User: The target is tRNA (guanine-N(7)-)-methyltransferase from Verrucomicrobiota.

Target sequence: MELRRNDLEEKLAELFPCETKLSLEIGCGHGHWLVDYAAGHPEKSCLGVDLIQDRVSRAGRKRDRAKLGNVQFVKGEAFEVIDLLPAHVRLSEVFILFPDPWPKKRHWKNRIFRHAFLSELAKRCDSGVRCHFRTDYEPYFEWATEVVAEEALWRRDEEIDWPFEKETVFQRRADSFQSMIIVRK

Starting minibinder: NDAERYAELEALYKEAKRKVHRLIFKYEQLAKYLALDDPDLQAVAAQLDEVSAIMMSYEFQMDELLQ

Every structure and binding outcome here is predicted, and none is measured.

The starting design is the first reference. Its Arg18, in helix 1, forms a salt bridge with target Asp175. Does Arg18Tyr make it a weaker binder?

Reply: Yes, it is predicted to be far weaker. The variant has no reliable placement on the target, so its contacts are unknown. Neutral tyrosine presumably cannot replace the charge pairing with Asp175.

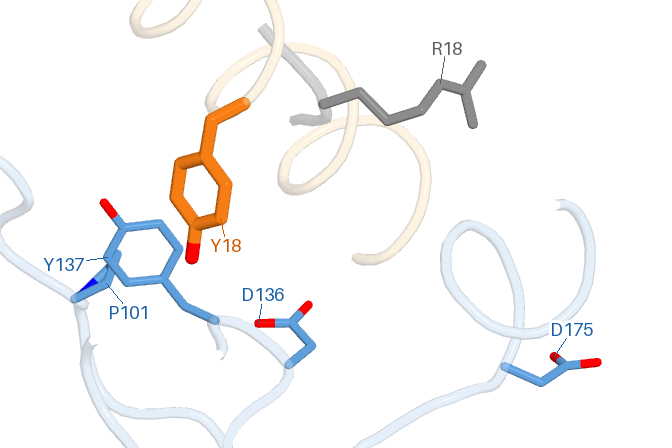
Arg18Tyr, with the old side chain gray, the new one orange, and target Pro101, Asp136, Tyr137 and Asp175 blue. In every panel, a dashed line is a polar contact in that particular model; a bond that most other predictions lack is treated as absent in the text.

User: Binder Asp63, in helix 2, rests against target His30, hydrogen-bonds to it and forms a salt bridge with target Arg173. Would Asp63Ser make the binder better?

Reply: Probably not; it looks far worse in the prediction, with no dependable binding position. Serine is shorter and uncharged, so it likely gives up the salt bridge and may fall short of His30.

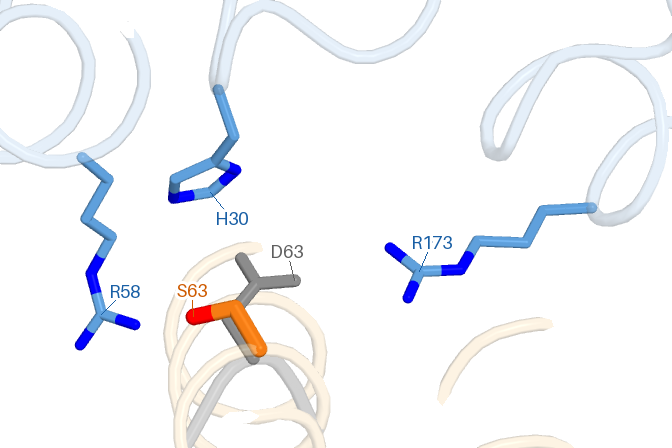
Asp63Ser overlaid on the reference pose, with target His30, Arg58 and Arg173.

User: Binder Lys14 lies against target Arg173, while binder Ala46 has no steady partner. Is binding worse or better with Lys14Met + Ala46Arg?

Reply: Predicted binding is much worse, and the pose is uncertain. Removing a charge in helix 1 or adding one in helix 2 could be responsible; this round cannot separate them.

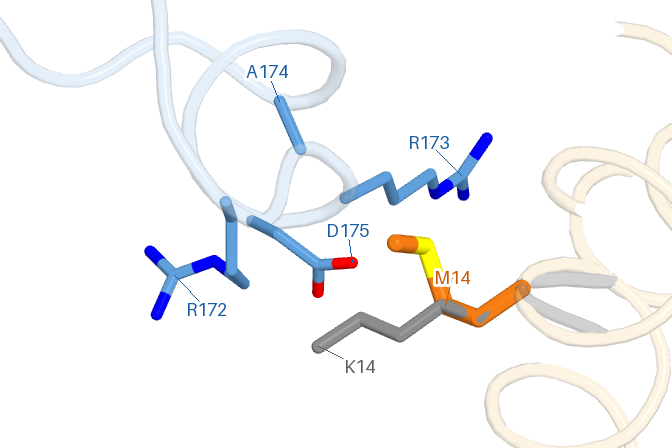
Lys14Met on the reference pose, with target Arg172, Arg173 and Asp175.

User: Binder Lys17 forms a salt bridge with target Asp136 and a hydrogen bond to the backbone of target Arg173. Does Lys17Glu weaken binding?

Reply: Yes, the predicted loss is large, and no clear arrangement emerges. Glutamate probably repels Asp136, and it cannot donate the hydrogen bond that lysine offers the backbone.

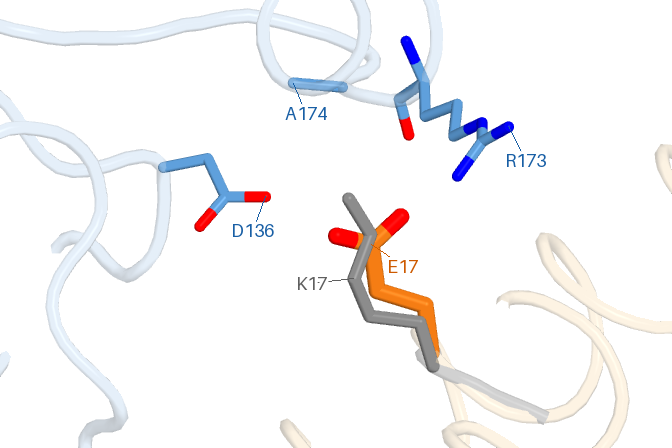
Lys17Glu on the reference pose, with target Asp136, Arg173 and Ala174.

User: Further along helix 1, Glu28 pairs with the charge of target Arg111 and hydrogen-bonds to target Tyr137. Would Glu28Gly improve the binder?

Reply: Probably not; it is modelled as far worse, without a trustworthy pose. Glycine has no side chain for either interaction, and its flexibility may also loosen the helix.

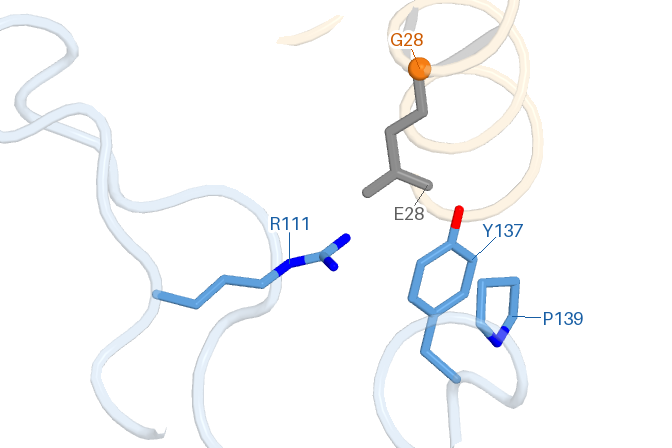
Glu28Gly on the reference pose, with target Arg111, Tyr137 and Pro139.

User: Binder His21 sits against target Asp136 and Tyr137, one turn from Lys17, which engages target Asp136 and Arg173. Is binding worse or better with Lys17Glu + His21Leu?

Reply: Far worse, by prediction, with the interface unresolved. Lys17Glu already causes a large loss alone, so this round shows only that leucine does not rescue it.

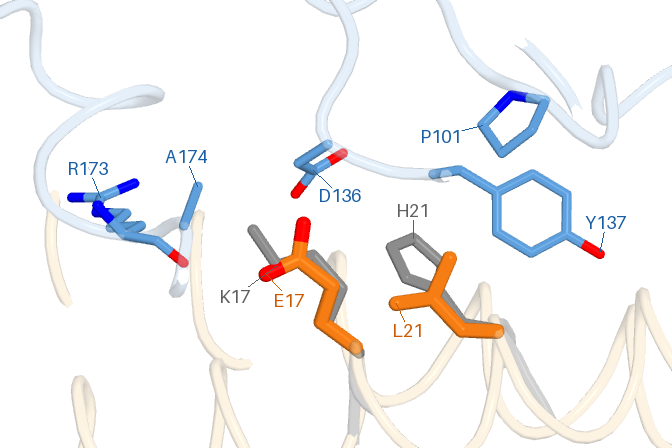
Lys17Glu + His21Leu on the reference pose, with target Asp136, Tyr137 and Arg173.

User: Binder Ile24 nestles against target Pro101, Trp102 and Tyr137, and Glu28 bonds with target Arg111 and Tyr137. Does Ile24Leu + Glu28Ala give a weaker binder?

Reply: Yes, it is expected to be much weaker, and its position is unsettled. Alanine suits a helix yet, like glycine, lacks the carboxylate, which may be the shared problem. Leucine's different branching could also contribute.

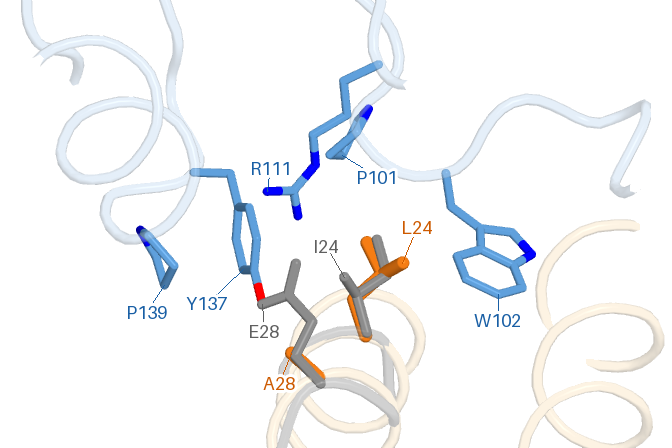
Ile24Leu + Glu28Ala on the reference pose, with target Trp102, Arg111 and Tyr137.

User: Binder Glu10 only grazes target Arg172 and Arg173, while Ile24 meets target Pro101, Trp102 and Tyr137. Would Glu10Leu + Ile24Lys make the binder better?

Reply: Probably not; the prediction is far worse and offers no firm contacts. Burying lysine among those rings is plausibly costly, though losing an acid near two arginines may matter too.

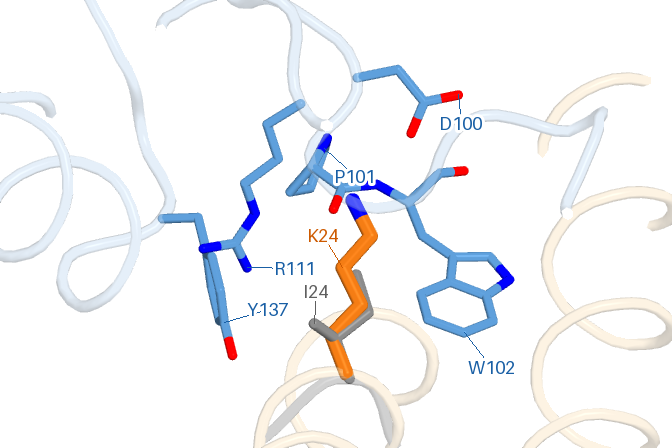
Ile24Lys on the reference pose, with target Pro101, Trp102 and Tyr137.

User: Binder Tyr27, in helix 1, leans on target Trp102. Is binding worse or better with Tyr27Ile?

Reply: Worse, by a large predicted margin, with no convincing placement. Isoleucine is hydrophobic, but it probably lacks the reach and broad face that an aromatic ring presents to tryptophan.

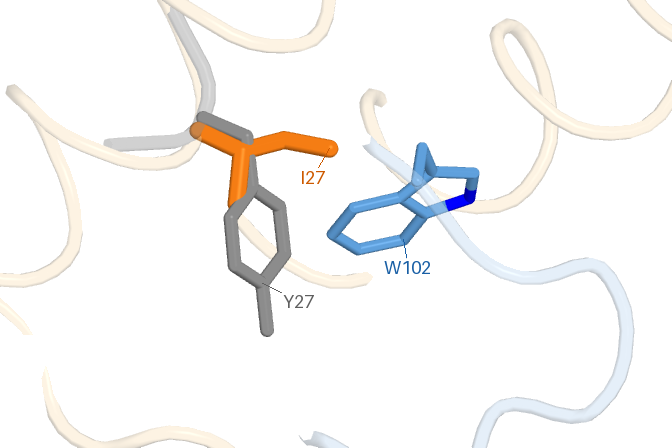
Tyr27Ile on the reference pose, with target Trp102.

User: Binder Leu48, in helix 2, also touches target Trp102, and Glu10 brushes target Arg172 and Arg173. Does Glu10Lys + Leu48Pro weaken binding?

Reply: Yes, computed binding is far weaker, and the bound geometry is unclear. Proline may kink helix 2, and lysine may repel the arginines, but neither change is tested alone.

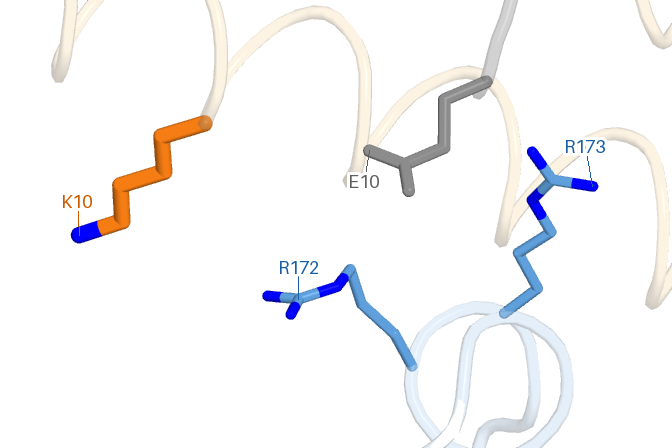
Glu10Lys on the reference pose, with target Arg172 and Arg173.

User: Binder His21 presses against target Asp136 and Tyr137. Would His21Asn make the binder better?

Reply: Probably not; it looks much worse, and the prediction cannot place it securely. Asparagine remains polar, which suggests that the size or shape of histidine's ring matters here.

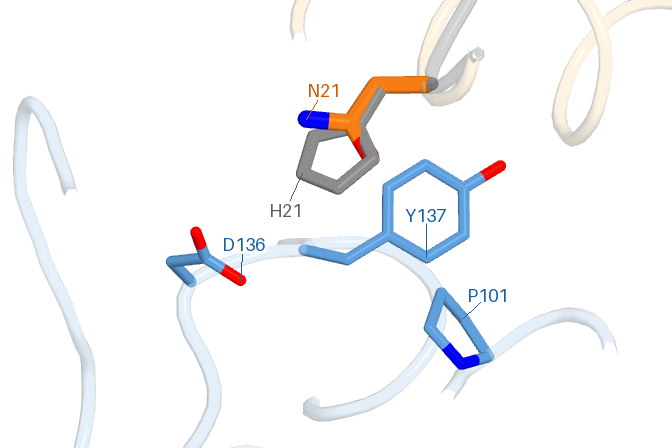
His21Asn on the reference pose, with target Pro101, Asp136 and Tyr137.

User: Binder Lys17 holds target Asp136 and the Arg173 backbone, and binder Asp63 engages target His30 and Arg173. Is binding worse or better with Lys17Ile + Asp63Asn?

Reply: Far worse in the prediction, with no reliable pose. Each change removes a charge used in a salt bridge, so either could explain it. The starting design remains the reference.

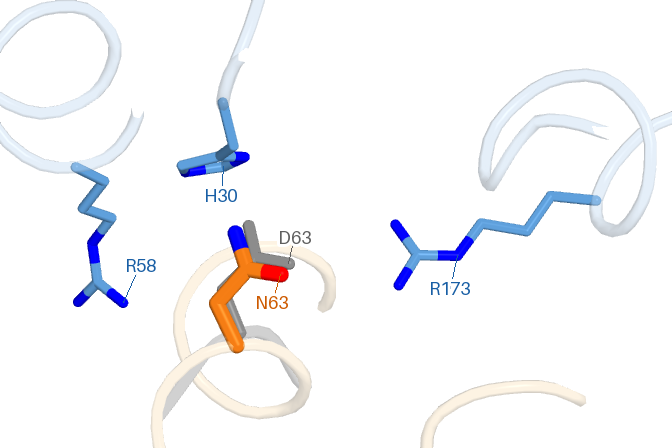
Asp63Asn on the reference pose, with target His30, Arg58 and Arg173.

User: Binder Val20, in helix 1, makes no consistent target contact, and Leu48 lies against target Trp102. Does Val20Gln + Leu48Val make a weaker binder?

Reply: Not weaker; it is predicted to be far stronger, in fact. Gln20 just reaches Trp102, and Val48 keeps the contact with that ring. Binder Ala45 now meets Trp102 too, while Glu10 settles against target Arg172 and Glu28 against target Tyr137. The smaller valine may let the helices seat more closely, although this round cannot divide the credit. Both changes enter the reference.

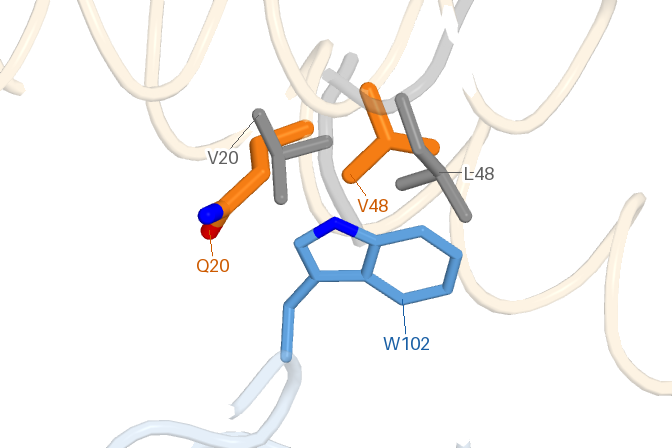
Val20Gln + Leu48Val, with target Trp102.

User: Binder Met62, in helix 2, rests on target Arg173. Would Met62Asp improve on this reference?

Reply: Probably not; predicted binding looks about the same. Asp62 finds no steady partner, despite its opposite charge to Arg173, and binder Tyr6 loses a hydrogen bond to that arginine. Meanwhile binder Glu59 gains one to target His30, and binder Leu66 meets target His32. These shifts may cancel out, and the reference keeps Met62.

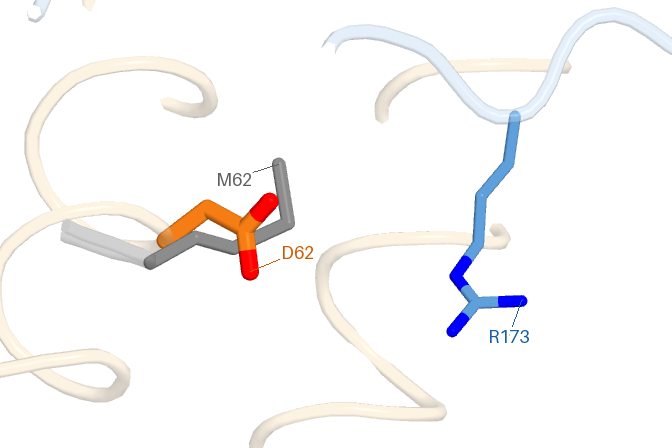
Met62Asp, with target Arg173.

User: Near the end of helix 2, binder Glu64 forms a salt bridge with target Arg58. Is binding worse or better with Glu64Asp?

Reply: Better, according to the prediction. Asp64 keeps the salt bridge, and binder Glu59 gains a hydrogen bond to target His30. The shorter acid may draw this end of the helix into a better fit. That hydrogen bond also appears with Met62Asp without a net benefit, so the contacts do not fully explain the gain. Asp64 joins the reference.

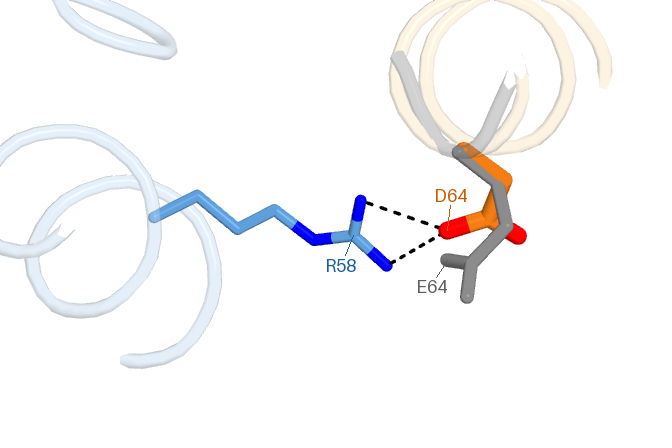
Glu64Asp, with target Arg58.

User: Binder Val48 sits against target Trp102. Does restoring leucine, with Val48Leu, weaken binding?

Reply: Yes, it is modelled as a weaker binder. Leu48 still touches Trp102, but binder Glu28 no longer nestles against target Tyr137, perhaps because the extra bulk shifts how the binder sits. With Gln20 and Asp64 held constant, this round isolates a preference for valine, which stays in the reference.

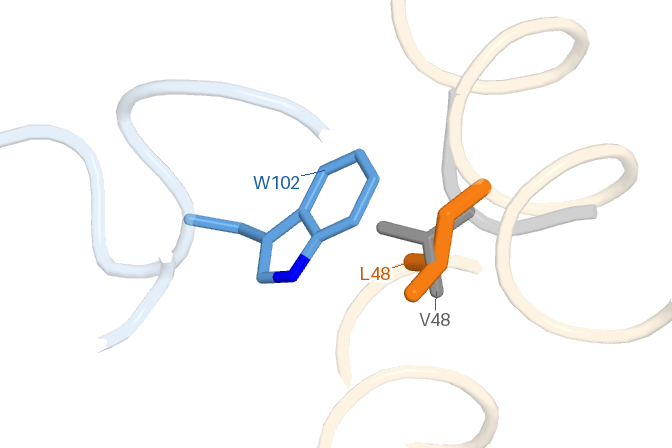
Val48Leu, with target Trp102.

User: In the reference, binder Tyr27 contacts target Trp102 and Trp108. Would Tyr27Trp make the binder better?

Reply: Probably not; the prediction is essentially unchanged. Trp27 touches the same two tryptophans. Taken with the earlier loss from isoleucine, this suggests that an aromatic face matters, while a larger one adds little. The reference keeps Tyr27.

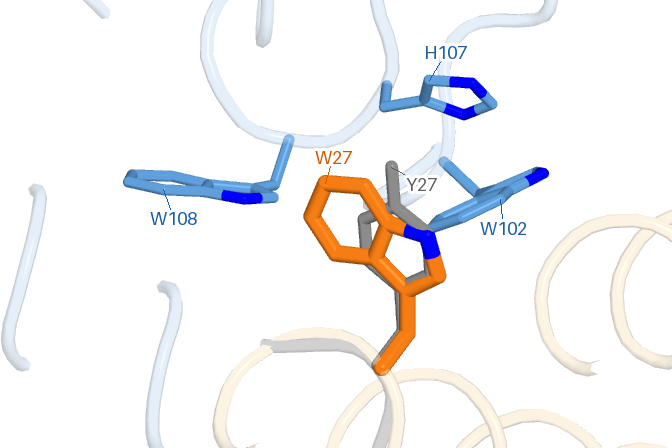
Tyr27Trp, with target Trp102, His107 and Trp108.

User: Which design ranks highest overall?

Reply: The one carrying Val20Gln + Leu48Val + Glu64Asp. It is predicted to bind far better than the start, with a confidently modelled interface.

Its sequence: NDAERYAELEALYKEAKRKQHRLIFKYEQLAKYLALDDPDLQAVAAQVDEVSAIMMSYEFQMDDLLQ

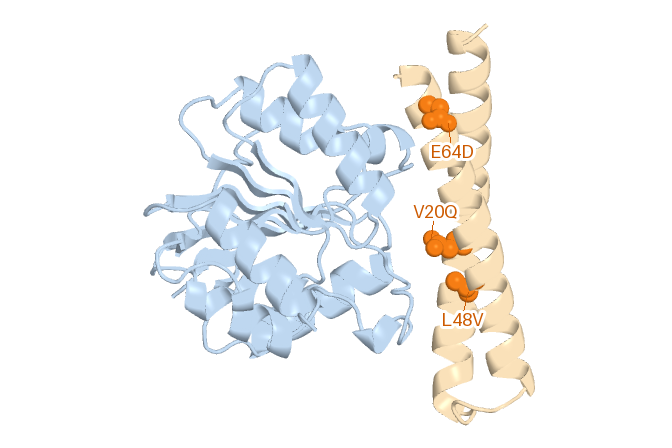
The whole final complex, with the target pale blue, the binder pale orange and the side chains that differ from the start as orange spheres.

User: What does this target want from a binder?

Reply: The predictions favor a close fit around target Trp102 and Tyr137, flanked by matched charges. On the binder, that means histidine at 21, a hydrophobic side chain such as isoleucine at 24, tyrosine or tryptophan at 27, and compact valine rather than leucine at 48. Gln20 accompanies this fit, but its own contribution is unknown.

Along helix 1, they favor positive Lys17 and Arg18 facing target Asp136 and Asp175, and negative Glu28 facing target Arg111 and Tyr137. Binder Glu10 and Lys14 also form salt bridges in the best design, though neither is changed alone. On helix 2, they favor aspartates at 63 and 64. Both pair with target Arg58 in the best design, where Asp63 also reaches target His30, His32 and Lys62. Position 62 appears more tolerant, accepting methionine or aspartate.

The predictions argue against removing or reversing the paired charges and against replacing the rings at 21 and 27 with smaller, non-aromatic side chains. Lysine at 24 and glycine or proline within the helices also look unfavorable, although their effects are entangled with other changes or lost contacts.